Student: The target is a BlaI/MecI/CopY family transcriptional regulator from an Oscillospiraceae bacterium.

Target sequence: MKEISLGSLEENFAHIIWNAKEITSSELIRVCEKEFNWKRTTTYTVLKRLCNKGLFKSEGGIVSVVMTEEEYKANQSQHFIKTSFGDSLPAFFCAFTKGRKLSKEEVNYLADLVDEYKEKK

Starting minibinder: SDDEELARLDKLSIEENEGMAKESEYFLKEIEKAKKEIKNADGDEKEKKEKELEKLYDEMIDVLEAFIKEMRKIQDKEDEVEARKAAKAAS

Predicted structure:
């Protein structure tokens, strides 16, 4: 399964398209300007990047879903498990936990990963 | 008050996160060091160093388990306070 890595702003952008399932480029630009204060060129740049990663496609001014949100989440879970015991888990914690509170879902997710590691041993 | 207790629990959560962040910085440094040593080793010495890295991951997992346990205790207390507060608002 191909690794897909998105920043938080890219995930917020992706959720707009996933919720719409299909959206015109014009409407997407309008929504991103309203919600994120993005310029038109920023929206096109991010859209092109996510299309290149295989999440969406843009044809004839219409943006549609290639990888569903469920498929993306599965990809993230598999990738995190594969890399969690390499060089990314401590860096993840340093960046992820700084100055903020973890949600119940995030704690449960970490617990599942810990359990899976222990089952492999 | 309920609001004071929730604020106290928020502070505890952030303190636990900051502690875990410091532990994670330690493990990041030690894991990178161990990986460099493995890259520069061969034969039986490399296998020995790979086992040492595995022990370091085991230690990191133990620290994560302790952190998860503490976070769940705080979250359970938060749930109790929120339920009490919601019951008061409904009456």
């Amino acid at each position: 399964m191909k690794e897909i890595s998105l920043g938080s702003l890219e995930e917020n952008f992706a959720h707009i398209i996933w919720n719409a399932k299909e959206i015109t480029s014009s409407e997407l630009i309008r929504v991103c300007e309203k919600e994120f204060n993005w310029k038109r060129t920023t929206t096109y740049t991010v859209l092109k990047r996510l299309c290149n990663k295989g999440l969406f496609k843009s044809e004839g001014g219409i943006v549609s879903v290639v990888m569903t949100e469920e498929e993306y989440k599965a990809n993230q879970s598999q990738h995190f498990i594969k890399t969690s015991f390499g060089d990314s888990l401590p860096a993840f914690f340093c960046a992820f936990t700084k100055g903020r509170k973890l949600s119940k879902e995030e704690v449960n997710y970490l617990a599942d990963l810990v359990d899976e590691y222990k089952e492999k041993k | 008050s309920d609001d004071e207790e929730l604020a106290r629990l928020d502070k505890l959560s952030i303190e636990e996160n900051e502690g875990m962040a410091k532990e994670s910085e330690y493990f990041l440094k030690e894991i990178e060091k161990a990986k460099k040593e493995i890259k520069n080793a061969d034969g039986d010495e490399k296998e020995k160093k790979e086992k040492e890295l595995e022990k370091l991951y085991d230690e990191m997992i133990d620290v994560l388990e302790a952190f998860i346990k503490e976070m769940r205790k705080i979250q359970d207390k938060e749930d109790e306070v929120e339920a009490r507060k919601a019951a008061k608002a409904a009456s």

Tutor: All structures and binding outcomes here are computed predictions, not measurements.

Student: Is binding enhanced by K35R?

Tutor: No, predicted binding is essentially unaltered. Lys35, in the binder's first helix, forms a salt bridge with the target's Asp87, whereas arginine only grazes Gly86. That bridge seems dispensable, and we keep the starting design.

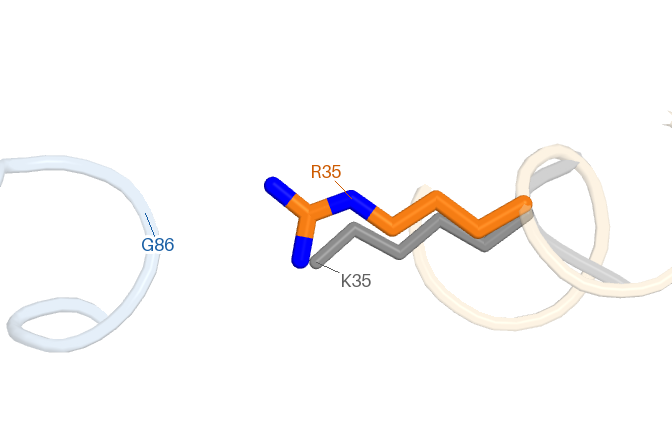
K35R near the target's Gly86, with the old side chain gray, the new one orange and target residues blue. Each close-up shows one of several predicted models, with close polar atoms joined by dashes; the text goes by what most predictions agree on, which may be fewer bonds.

Student: With Q75I, does the binder become less sticky?

Tutor: No, it is predicted to become stickier. Gln75, in the second helix, hydrogen-bonds to the backbone of the target's Leu102 and rests against Lys104. Isoleucine gives up that bond but touches Val107 as well as Lys104. A nonpolar side chain probably suits the valine and the lysine's hydrocarbon stem. This becomes the working design.

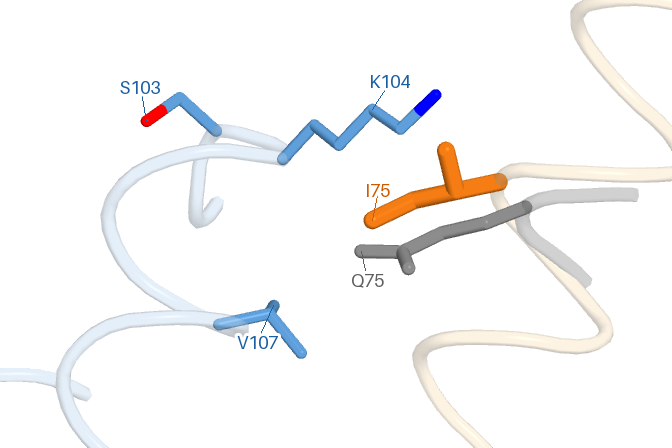
Q75I beside the target's Ser103, Lys104 and Val107.

Student: Should N17Q+L28D+D58Y go into affinity maturation?

Tutor: It's optional; predicted binding seems unaffected. In the first helix, the longer Gln17 adds hydrogen bonds to the target's backbone at Thr97 and Leu102, and Asp28 adds one to Ser88. In the second, Tyr58 loses aspartate's salt bridge to the target's Lys121. Gains and losses may cancel, and the working design stands.

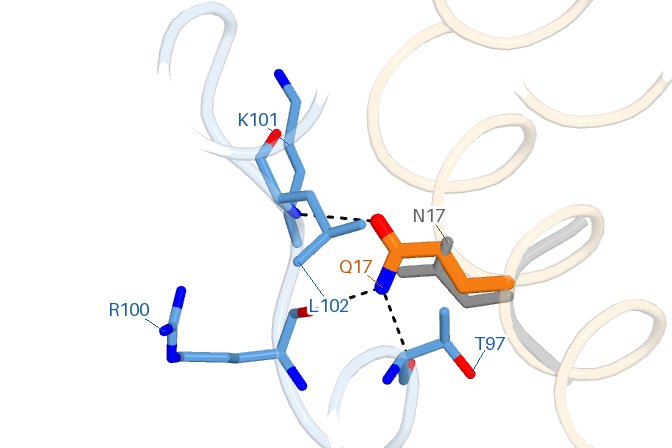
N17Q with the target's Thr97, Arg100, Lys101 and Leu102.

Student: Would you label I61V a gain, a loss or neutral?

Tutor: A predicted loss. Ile61, in the second helix, lies against the target's Val114, Tyr117 and Lys118. Valine, a carbon shorter, no longer reaches Val114, and the binder's Phe67 and Ile68 lose touch with the target's Phe93. The nonpolar center probably fits less snugly, so isoleucine stays.

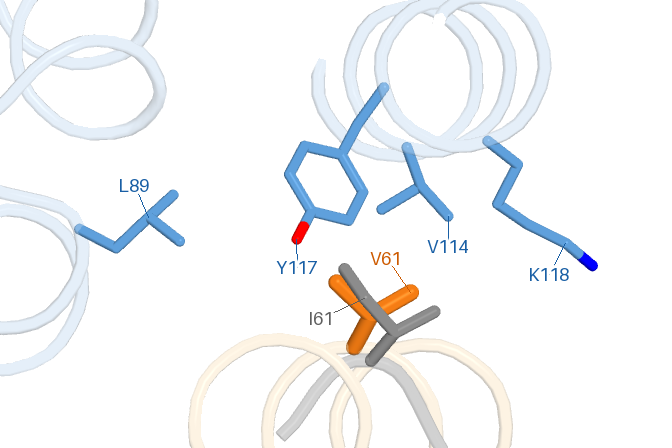
I61V among the target's Leu89, Val114, Tyr117 and Lys118.

Student: What does I31S+I61L+F67W do to binding?

Tutor: It weakens predicted binding. Position 31, in the first helix, has little target contact either way. Leu61 trades the target's Val114 for Leu89, while the bulkier Trp67, in the second helix, trades Phe93 for Leu110. Shape may matter as much as hydrophobicity here, but no single substitution can be blamed. None is kept.

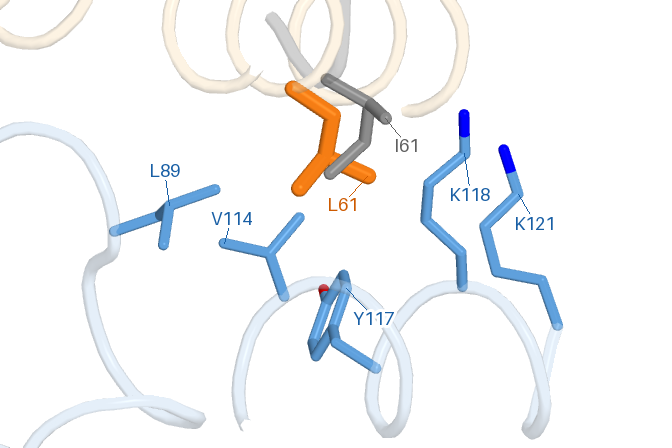
I61L with the target's Leu89, Val114, Tyr117 and Lys118.

Student: Does L64M enhance binding?

Tutor: Yes, modeled binding is enhanced. Leu64, midway along the second helix, sits among the target's Leu89, Phe93 and Val114. Methionine retains them all and also reaches Pro90. Its longer, flexible chain probably fills this hydrophobic patch better. Met64 joins Ile75 in the working design.

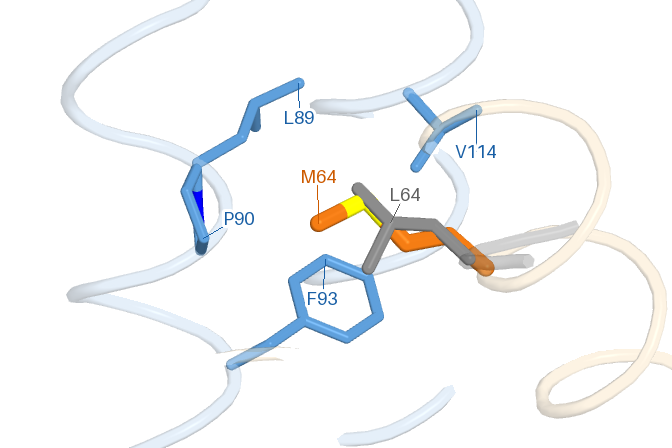
L64M amid the target's Leu89, Pro90, Phe93 and Val114.

Student: Is the binder less sticky with E65R?

Tutor: Yes, it is predicted to be less sticky. The binder's Glu65 lies along the target's Lys118 and forms a salt bridge with it, despite sitting near the negative Asp115. Arginine pairs with Asp115 but abandons Lys118. The close fit with Lys118 appears to be worth more, so glutamate stays.

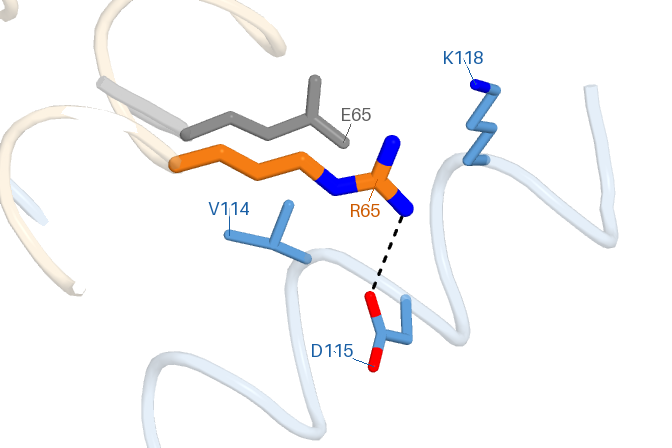
E65R near the target's Val114, Asp115 and Lys118.

Student: Does M20Q+E65D+R72E belong in affinity maturation?

Tutor: No; it seems to undermine predicted binding. Gln20, in the first helix, still meets the target's Phe93 and Thr97, but puts a polar group where methionine was. The shorter Asp65 keeps the Lys118 salt bridge without nestling against that residue. Glu72, in the second helix, loses arginine's hydrogen bond to the target's Asn108. Any of these could contribute, and all are dropped.

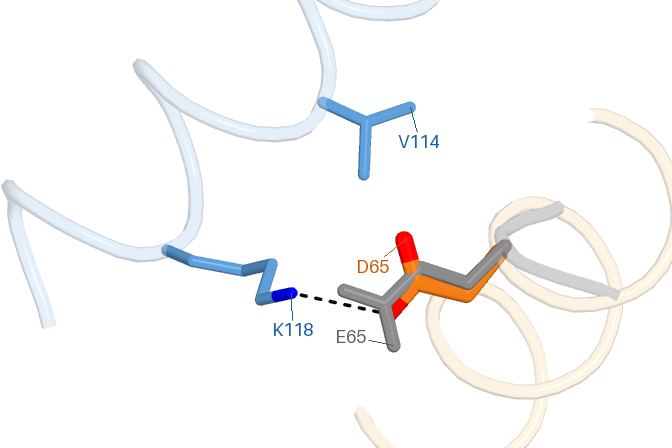
E65D beside the target's Val114 and Lys118.

Student: Gain, loss or neutral for E25N+Y57E+M71L?

Tutor: Neutral, as modeled. Asn25, in the first helix, gives up glutamate's salt bridge to the target's Lys98. In the second, Glu57 hydrogen-bonds to the target's Tyr117 where tyrosine bonded to Asp87, and Leu71 touches Val107 just as methionine did. These look like roughly even trades, and the working design is unchanged.

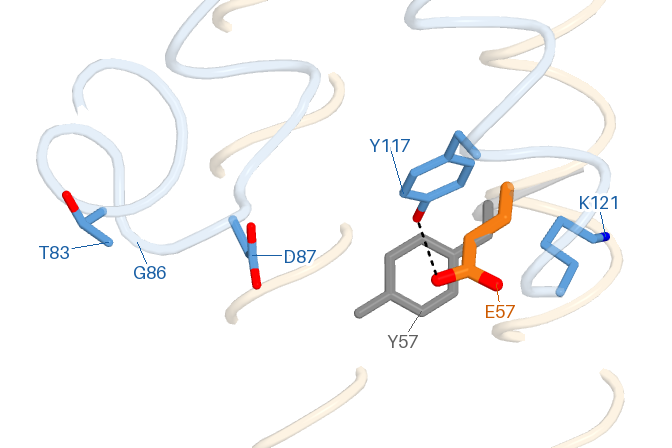
Y57E with the target's Gly86, Asp87, Tyr117 and Lys121.

Student: How does F67V affect binding?

Tutor: It greatly weakens predicted binding. The binder's Phe67 spans the target's Phe93, Thr97 and Leu102, while valine makes no lasting contact. The binder's Met20 also loses Phe93. Removing the ring probably leaves a hollow in the middle of the interface, so phenylalanine stays.

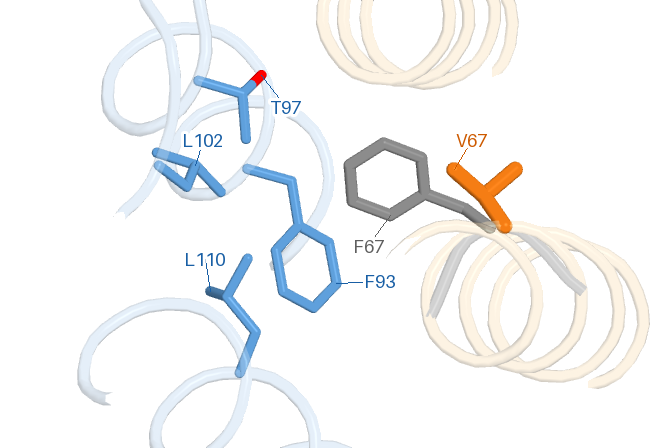
F67V facing the target's Phe93, Thr97, Leu102 and Leu110.

Student: Is binding enhanced by A21D+I61V+E65K?

Tutor: No, the predictions have it sharply diminished. Asp21, in the first helix, gains a hydrogen bond to the target's Thr97. But Val61 loses Val114 and Lys118, and Lys65 replaces the salt bridge to Lys118 with a like-charge encounter. That agrees with the earlier losses at 61 and 65, though Asp21's share is unknown. We keep none of them.

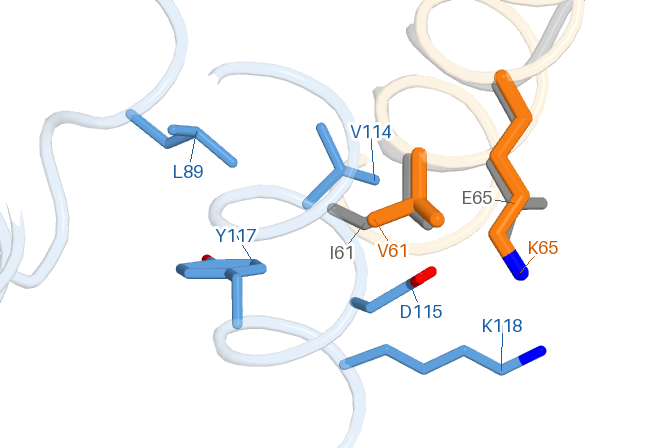
I61V+E65K near the target's Val114, Asp115, Tyr117 and Lys118.

Student: Does N17S+A21S+Y57E make the binder less sticky?

Tutor: No, stickier, according to the model. Ser17 preserves asparagine's hydrogen bond to the backbone of the target's Arg100 and adds one from its own backbone to Thr97. Where Ala21 only brushed the target, Ser21 settles against Cys94, Thr97 and Lys98, hydrogen-bonding with Cys94 and Thr97. Glu57 again bonds to Tyr117.

Small polar side chains may let the first helix sit close. Y57E also appeared in a neutral candidate, which hints at the serines, but no substitution is isolated. All three enter the working design.

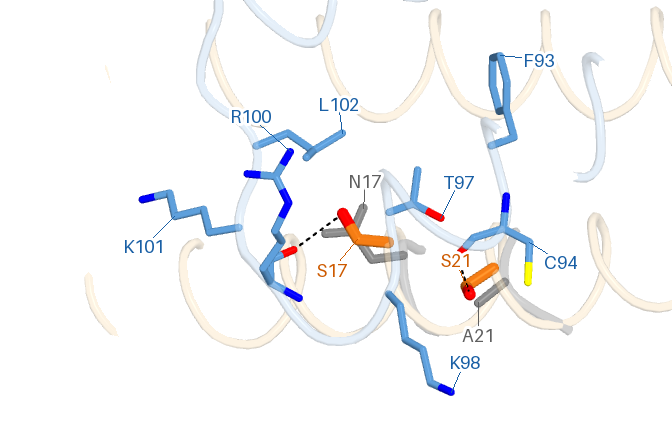
N17S+A21S along the target's Cys94, Thr97, Lys98 and Arg100.

Student: Should D10S+L28A+D79E go forward for maturation?

Tutor: Optional; modeled binding seems unaffected. Ser10, early in the first helix, still touches the target's Lys101 but loses aspartate's salt bridge. Ala28 meets Pro90 and Ala91 as leucine did. Glu79, late in the second helix, reaches the target's Lys104 to form a salt bridge. One peripheral charge pair may simply replace another, and we leave these out.

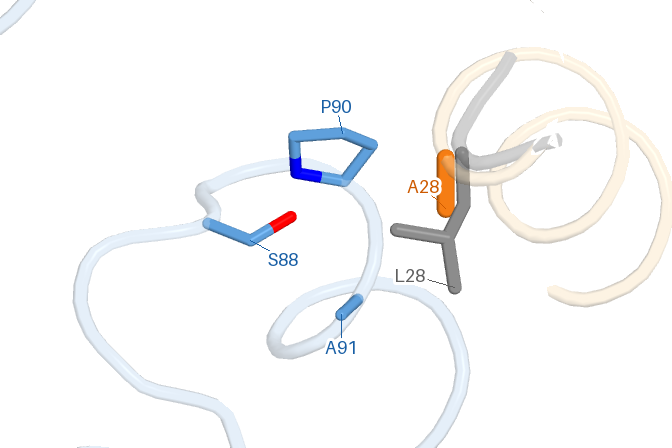
L28A beside the target's Ser88, Pro90 and Ala91.

Student: How would you label D10S+K22E+E54S?

Tutor: Neutral in the predictions. Ser10 again loses the salt bridge to the target's Lys101, and position 22, in the first helix, has no lasting target contact with either charge. Ser54, in the second helix, hydrogen-bonds to the target's Lys121, which glutamate only grazed. The working design stays as it is.

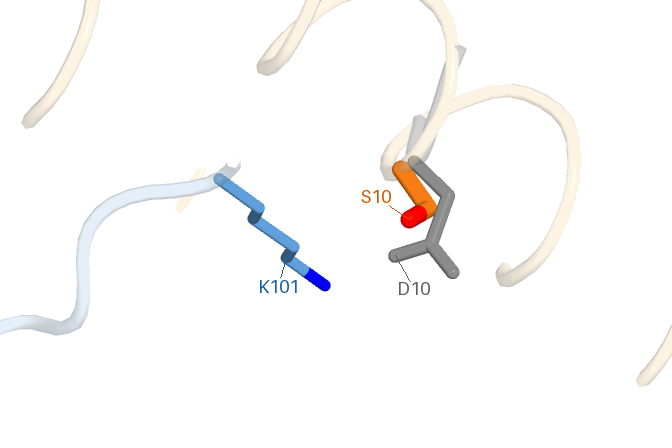
D10S next to the target's Lys101.

Student: What does E18D do to binding?

Tutor: Nothing notable; predicted binding holds steady. The binder's Glu18 hydrogen-bonds to the backbone of Gly99, in a target loop. Aspartate preserves that bond and fits against the glycine, so either length seems to serve. Glu18 remains.

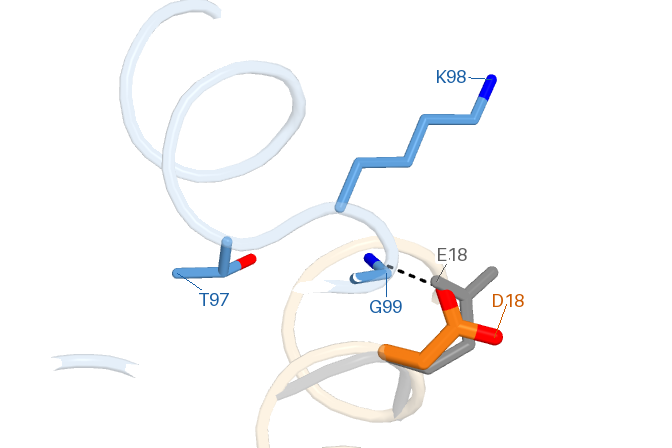
E18D near the target's Thr97, Lys98 and Gly99.

Student: Is binding enhanced by E54S alone?

Tutor: No, it is essentially unaltered in the model. Ser54 again hydrogen-bonds to Lys121, the target's terminal residue. Bonds at a chain end may add little because water competes for them. Glu54 stays.

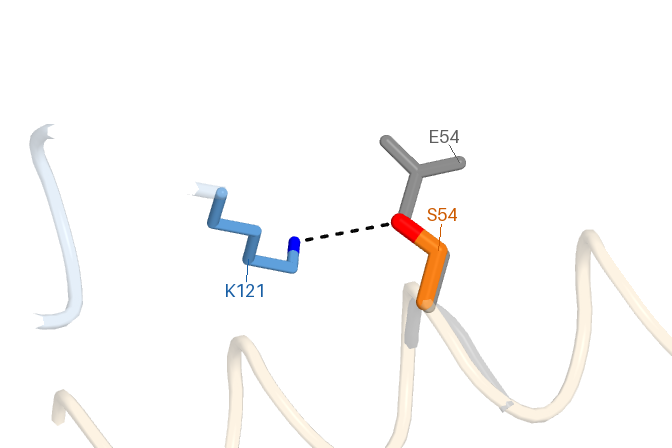
E54S beside the target's Lys121.

Student: Which design is best overall?

Tutor: The working design carrying N17S+A21S+Y57E+L64M+Q75I. It is predicted to bind far better than the start, with a confidently modeled interface.

Its sequence is: SDDEELARLDKLSIEESEGMSKESEYFLKEIEKAKKEIKNADGDEKEKKEKELEKLEDEMIDVMEAFIKEMRKIIDKEDEVEARKAAKAAS

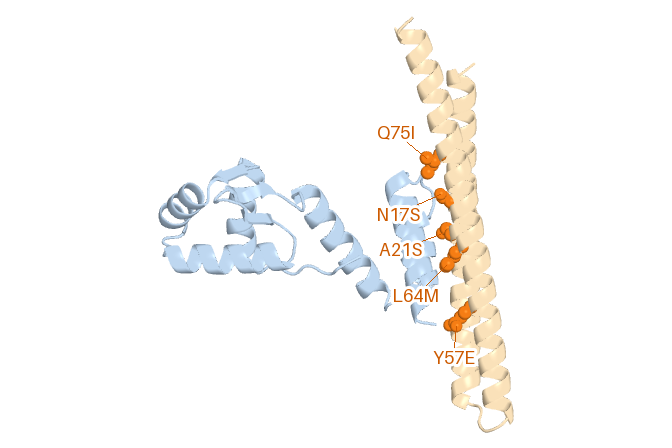
The final complex, with the target pale blue, the binder pale orange and the side chains that differ from the start as orange spheres.

Student: So what does this target want from a binder?

Tutor: The predictions favor a well-filled nonpolar center on the binder's second helix: isoleucine at 61 against the target's Tyr117 and Lys118, flexible methionine at 64 against Leu89, Pro90, Phe93 and Val114, phenylalanine at 67 against Thr97 and Leu102, and isoleucine at 75 against Lys104 and Val107. They also favor glutamate at 65, paired with the target's Lys118. Serines at 17 and 21 suit the target's stretch from Cys94 to Arg100, though their support comes only in combination with Glu57.

They argue against shrinking the binder's side chains at 61 or 67, and against a positive charge at 65. Reworking polar contacts at the edges, as at 35 or 54, makes little predicted difference.